Client: What are the starting molecules, and how do they sit together?

Consultant: The target is a Pancrustacea protein containing the C-terminal domain of transcriptional coactivator p15 (PC4): MADKGKRSLDDSDSDSGPDDRNVEQPAKSSGGGAKRFKTSDGDVYFELEKLKRVTVREFRNKIYVDIREFYEKDGKMLPGKKGIALNTSGWSKLKNLIDDVDEEIQKMA

The binder is a nanobody, numbered sequentially along its chain: QVQLQESGGGLVQAGGSLRLSCAASGSVLDDDIWTWYRQAPGKQREWVATMAIFDFTVYASSVEGRFTLSRDNAKNTVYLQMNSLKPEDTAVYYCNLYTDDGQYWGQGTQVTVSS

Computed backbone of the complex, before any changes:
């Protein structure tokens, strides 16, 4: 039975974020900032780990920040099932929470 | 639970085209992963194409440039457009949906490409 029917890319603010299967290369040299990679489609992504990315992409006239695991199939990189796509509103809310999250981390240290 | 129904298979001459459909009953999420596989008689099941979140698609090298995945969200259906068909494309084509709750398979649809 369907129990996940509210996770749509159309109107939902909770999920989605395409990424690419293209050859990656650094977009520019990193000095004080994170390395940017670009796909052949022009989407920009940042690596969190070897197989985890933060991708900024437009899809169906909306901008998404997709935080997601990737996997390799037939020599190509594909977004996996594990991740979350934020629209720009969700991203702004996450940015506003960063200091509070850091405070909670410090309490555990 | 999800049930998958493939359709659109048949007999076609080499160089021809077919469009397969895989319709899901039940709820399909935008981050569920659709995959087409095929199996020719006496051979192992072969991966053909996958559609992931944001309609991100990837194809096996043997079909790239000839096959195209697409979907209709309103109908919970994916399509495999198969162009420039070759006799080696002859197989039973299976649709698979990978969800948080597990994988689901259709019963398959036969594609036969005559030379």
């Amino acid at each position: 039975m369907a129990d996940k029917g509210k996770r749509s890319l159309d109107d939902s603010d909770s999920d989605s974020g395409p990424d690419d299967r293209n050859v990656e290369q650094p977009a520019k040299s990193s000095g004080g900032g994170a390395k940017r990679f670009k796909t052949s489609d022009g989407d920009v992504y940042f690596e969190l780990e070897k197989l985890k990315r933060v991708t900024v992409r437009e899809f169906r006239n909306k901008i998404y920040v997709d935080i997601r695991e990737f996997y390799e199939k037939d020599g190509k990189m594909l977004p996996g099932k594990k991740g979350i796509a934020l629209n720009t509103s969700g991203w702004s809310k996450l940015k506003n929470l960063i200091d509070d999250v850091d405070e909670e981390i410090q309490k555990m240290a | 639970q999800v049930q998958l129904q493939e359709s659109g298979g048949g007999l076609v001459q080499a160089g021809g085209s077919l469009r397969l459909s895989c319709a899901a009953s039940g709820s399909v999420l935008d981050d569920d992963i659709w995959t087409w596989y095929r199996q020719a008689p006496g051979k192992q099941r072969e991966w053909v194409a996958t559609m992931a979140i944001f309609d991100f698609t990837v194809y096996a090298s043997s079909v790239e440039g000839r096959f195209t995945l697409s979907r209709d969200n309103a109908k919970n259906t994916v399509y495999l457009q198969m162009n420039s068909l070759k006799p080696e494309d002859t197989a039973v084509y299976y649709c698979n949906l990978y969800t948080d709750d597990g994988q689901y398979w259709g019963q398959g649809t036969q594609v036969t490409v005559s030379s």

All structures and outcomes here are computed, with each effect judged by comparing predicted interfaces rather than by measurement.

The binder's CDR2 lies across the target's strands, with I53 against R68 and P79, and F54 against L9, F59, Y64 and D66. Binder residues D31, D32 and D100 form salt bridges with target K81, while the framework meets target K73, D74 and K76.

Client: What does I53P do to the binder?

Consultant: Predicted affinity is lower. I53 rests on target R68 and P79, whereas the proline mutant has no reliable pose. Proline restricts the backbone and may distort CDR2. The starting design stays.

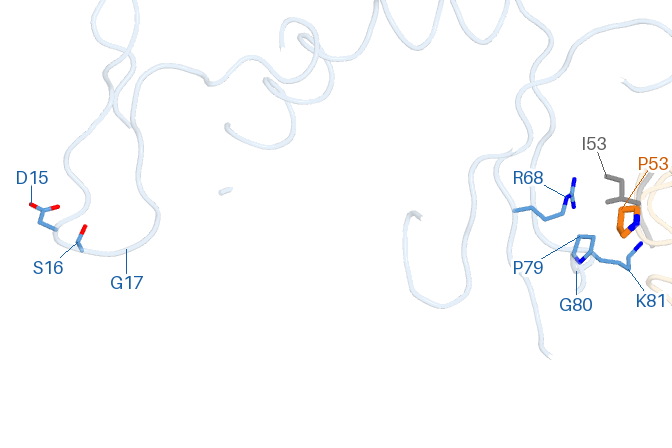
I53P near target R68 and P79, with the old side chain gray, the new one orange and target residues blue. Throughout, dashed lines are the polar contacts of just the one model drawn; the description keeps to bonds found in a majority of the models.

Client: What about D101E?

Consultant: Predicted affinity is essentially unchanged. The pose moves, but neither acid at this CDR3 position makes a lasting target contact. The edit is not kept.

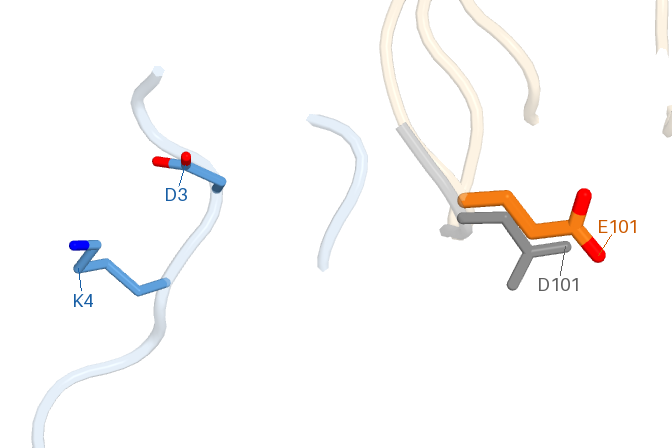
D101E, with target D3 and K4.

Client: And F54H with Y98E?

Consultant: The pair gives a predicted gain and becomes the best design so far. H54 keeps phenylalanine's packing on target F59 and Y64, leaves L9 and D66, and makes a backbone hydrogen bond to R57. In CDR3, E98 packs on target K81, which tyrosine only grazed. The pose also shifts, letting binder Y37 hydrogen-bond to target K73 and binder T50 meet L78. Either edit could be responsible.

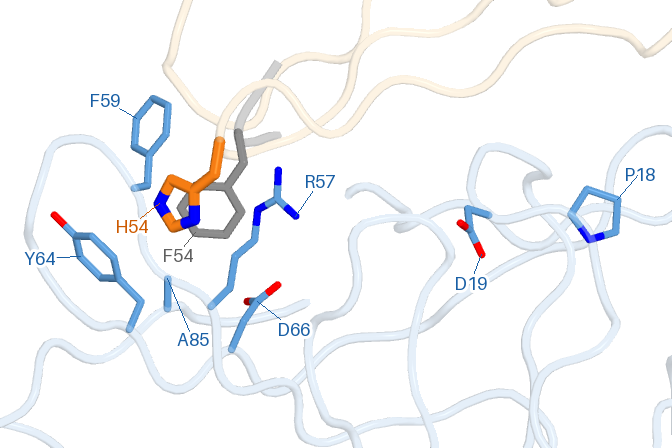
F54H, with target R57, F59, Y64 and D66.

Client: How does F56K fare on that background?

Consultant: Predicted affinity is higher, making this the best design so far. F56 lay against target T39, R57 and P79. Lysine forms salt bridges with D41 and D43, which probably outweigh its closeness to the positive R57. In the shifted pose, binder H54 also gains a hydrogen bond to R57.

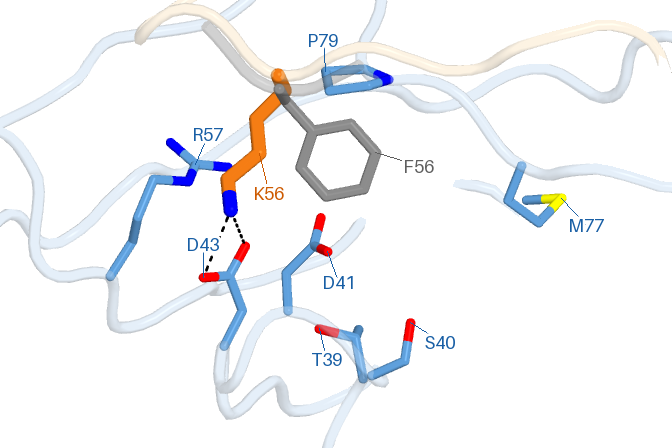
F56K, with target D41, D43, R57 and P79.

Client: What happens with H54F and E98L?

Consultant: There is a predicted loss, so both are dropped. F54 adds packing on target D66 and A85 but lacks histidine's hydrogen bond to R57, and binder K56 loses its bridge to D43. Position 98 only skims target K81 with either residue here, so the lost polar contacts are the likelier cause.

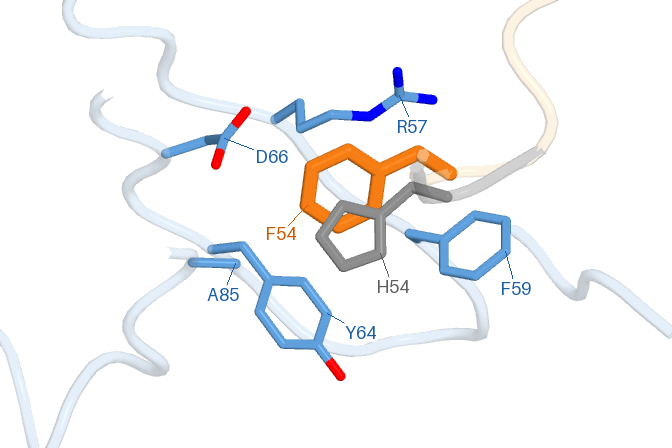
H54F, with target R57, F59, Y64, D66 and A85.

Client: And D31G with I53S?

Consultant: Predicted affinity is far lower, and neither is kept. Glycine removes the charge that pairs with target K81, and serine removes the hydrophobic bulk against R68. The mutant has no dependable pose, and the two effects cannot be separated.

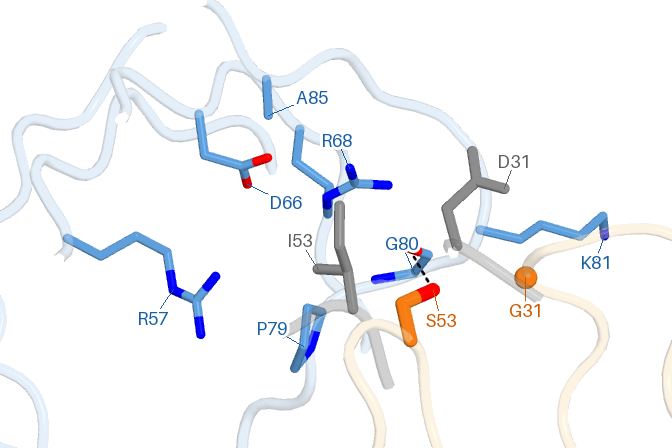
I53S and D31G, with target R68, P79 and K81.

Client: What does D32E do in CDR1?

Consultant: It brings a predicted loss, so D32 stays. Glutamate still packs on target K81 but loses the salt bridge, suggesting that reach matters as well as charge. Binder H54 also stops packing on R57, and its hydrogen bond there becomes a backbone one.

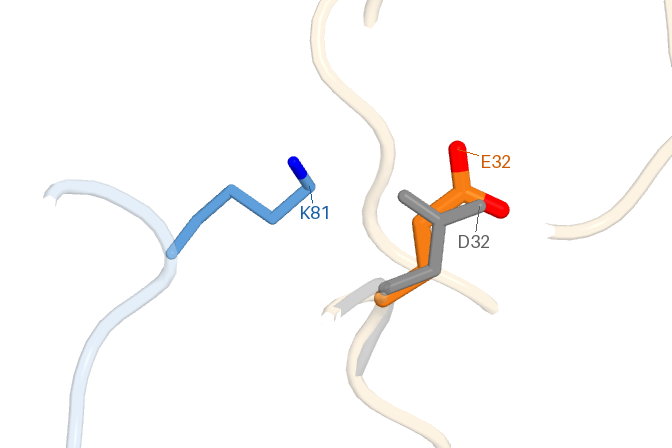
D32E, with target K81.

Client: And next door, D31E?

Consultant: Predicted affinity is lower here too, so D31 stays. The salt bridge with target K81 gives way to simple packing, and binder H54 loses its hold on R57. The extra methylene probably misplaces the carboxylate.

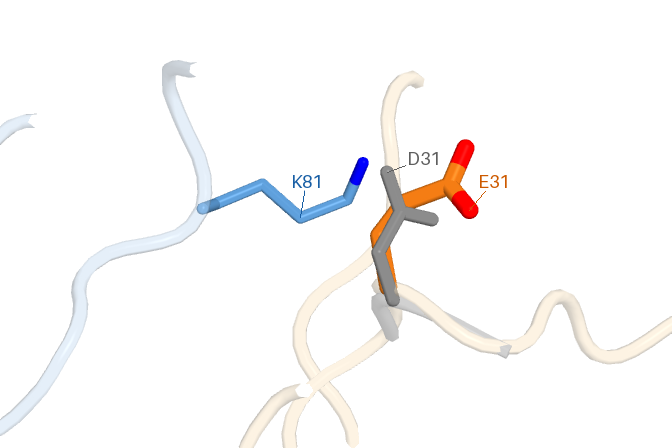
D31E beside target K81, with the old binder overlaid on the new pose.

Client: What about D55Y?

Consultant: The predicted loss is large, and the edit is set aside. D55 rests on target F59. Tyrosine instead packs on R57, D66, F70 and P79 and hydrogen-bonds to D66. However, the pose shifts, binder I53 leaves R68, and H54 retains only a backbone hydrogen bond with R57. The bulky ring seems to win its contacts at its neighbors' expense.

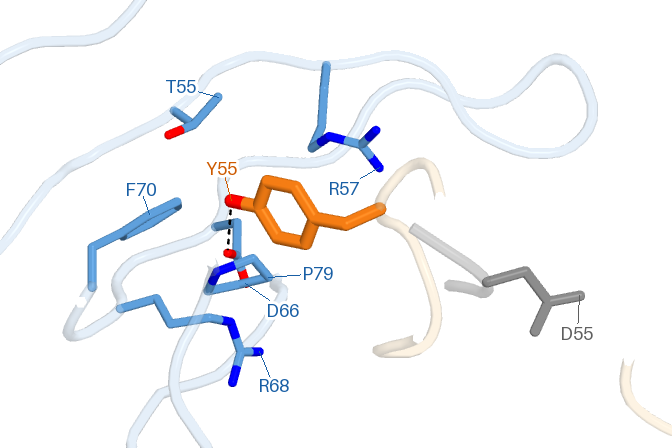
D55Y near target R57, D66, F70 and P79, with the old binder overlaid on the new pose.

Client: How does D32S compare with the best design so far?

Consultant: Its predicted affinity is lower, so aspartate remains. Neutral serine cannot form the salt bridge and hardly reaches target K81, while binder H54 again loses packing on R57. Taken with D32E, this suggests that the position needs both aspartate's charge and its length.

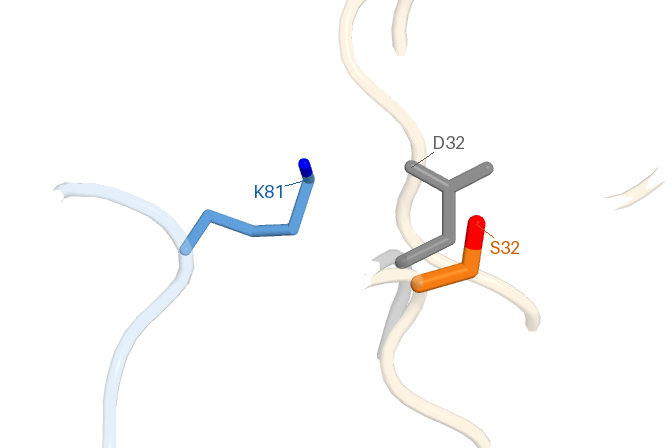
D32S, with target K81.

Client: And H54E together with K56M?

Consultant: That mutant shows a large predicted loss and is not carried forward. E54 still meets target F59 and Y64, but keeps only a backbone hydrogen bond with R57. M56 packs on R57, F70 and P79 but cannot bridge to D41 and D43. Hydrophobic contact may be a poor substitute for those charge pairs, though both edits could contribute.

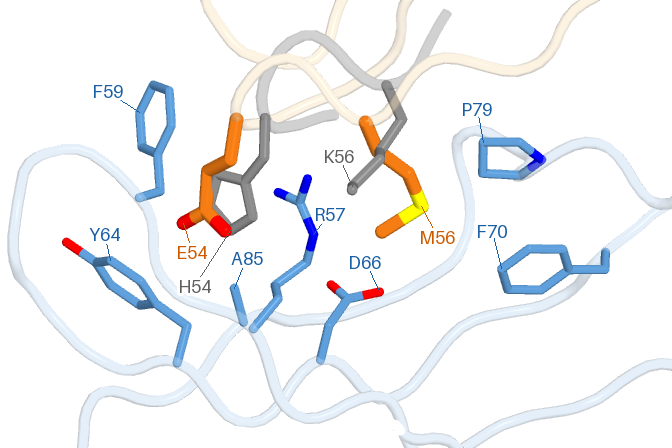
K56M and H54E, with target R57, F59, Y64, F70 and P79.

Client: What does V58Y do?

Consultant: It yields a predicted gain and joins the best design so far. Valine touched target K76 and L78. Tyrosine covers L78 and P79, and binder I53 regains contact with P79. A broad ring plausibly suits this nonpolar stretch of strand.

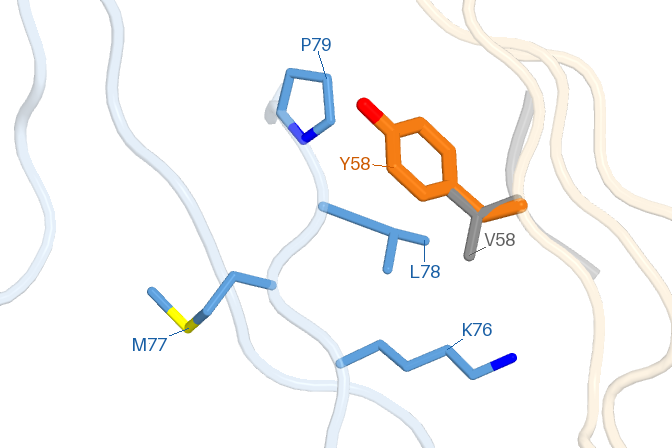
V58Y, with target K76, L78 and P79.

Client: What about K56D with T99N?

Consultant: Predicted affinity is lower, and both are discarded. D56 forms a salt bridge with target R57 but gives up lysine's bridges to D41 and D43, and binder H54 loses its hydrogen bond to R57. Position 99 in CDR3 only brushes target K81 either way, so I suspect the charge reversal, although this mutant does not isolate it.

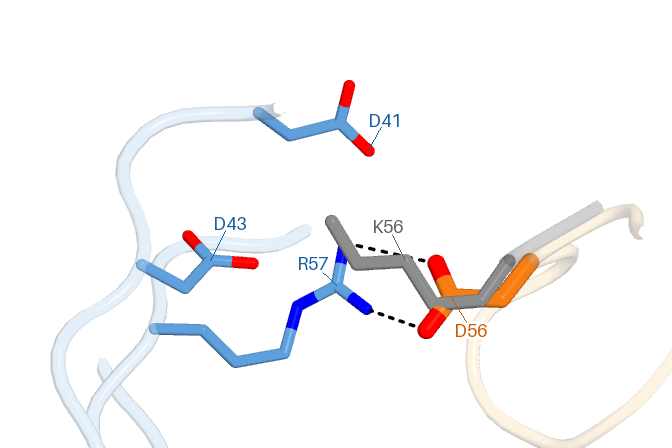
K56D, with target D41, D43 and R57.

Client: And H54F by itself?

Consultant: The result is a predicted loss, so H54 stays. Phenylalanine adds packing on target L9 and D66, and binder D30 and D31 pick up L9 and R7 respectively. Yet the hydrogen bond to R57 disappears. A ring that can hydrogen-bond appears to be worth more here than a wider contact area.

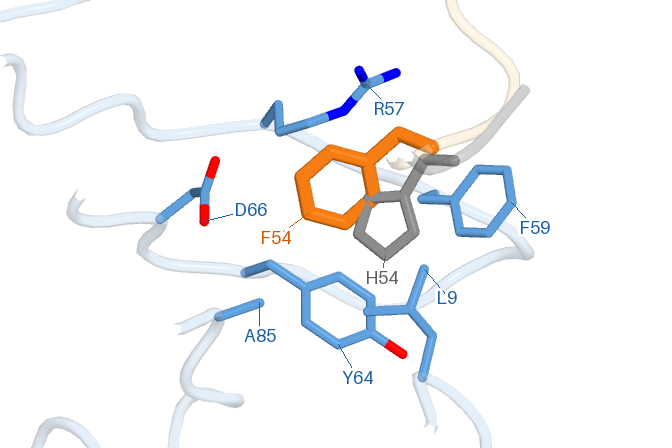
H54F near target L9, R57, F59, Y64 and D66, with the old binder overlaid on the new pose.

Client: How about K56A with Y59L?

Consultant: Predicted affinity is lower, so neither is adopted. Alanine loses the bridges to target D41 and D43 and finds no stable partner. L59 scarcely meets target K76, where Y59 made a backbone hydrogen bond, and binder I53 leaves P79. Any of these losses could matter.

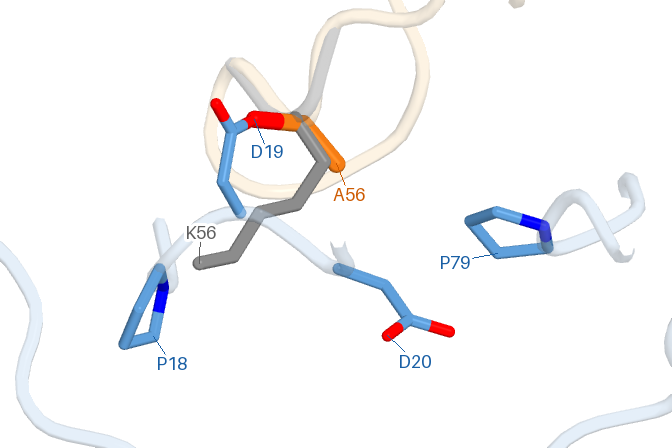
K56A, with target P18, D19, D20 and P79.

Client: And A52N with H54W?

Consultant: Predicted affinity is far lower, and both are left out. N52 touches target P79 as alanine did. W54 extends to D66 and A85 but loses the hydrogen bond to R57, while binder I53 slips off P79. The two larger side chains may crowd CDR2, but their shares are unclear.

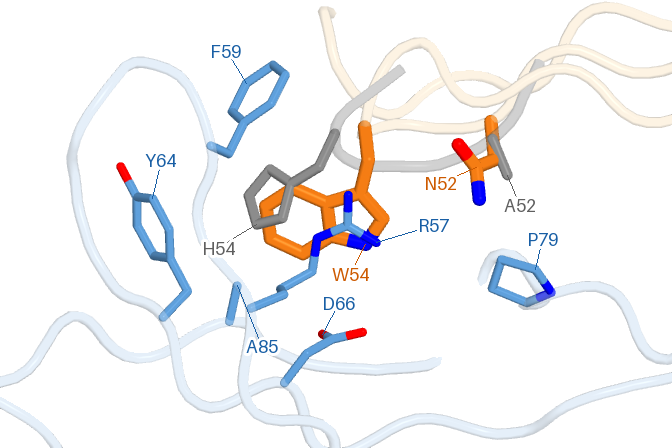
H54W and A52N, with target R57, F59, Y64, P79 and A85.

Client: Which design is best overall?

Consultant: The one carrying F54H, F56K, V58Y and Y98E. Its predicted affinity is far higher than at the start, and its interface is modelled with confidence. Its sequence is: QVQLQESGGGLVQAGGSLRLSCAASGSVLDDDIWTWYRQAPGKQREWVATMAIHDKTYYASSVEGRFTLSRDNAKNTVYLQMNSLKPEDTAVYYCNLETDDGQYWGQGTQVTVSS

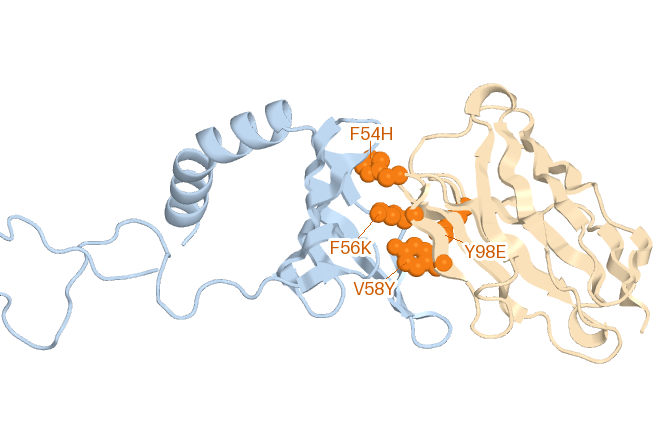
The final complex, with the target pale blue, the binder pale orange and the changed side chains as orange spheres.

Client: So what does this target want from a binder?

Consultant: The predictions favor a CDR2 that mixes packing with well-placed polar groups. Binder I53 and Y58 supply bulk over target R68, L78 and P79. H54 packs on F59 and Y64 while hydrogen-bonding to R57, and K56 offers a positive charge to D41 and D43.

Around target K81, they favor short acids at binder positions 31 and 32. Binder E98 and D100 also meet that lysine, though their separate value is untested. The framework adds polar contacts with target K73, D74 and K76.

They argue against proline at 53, a bulky ring at 55, and lengthening either of those CDR1 aspartates. Extra packing is also a poor trade in these models when it costs the hydrogen bond at 54 or the salt bridges at 56.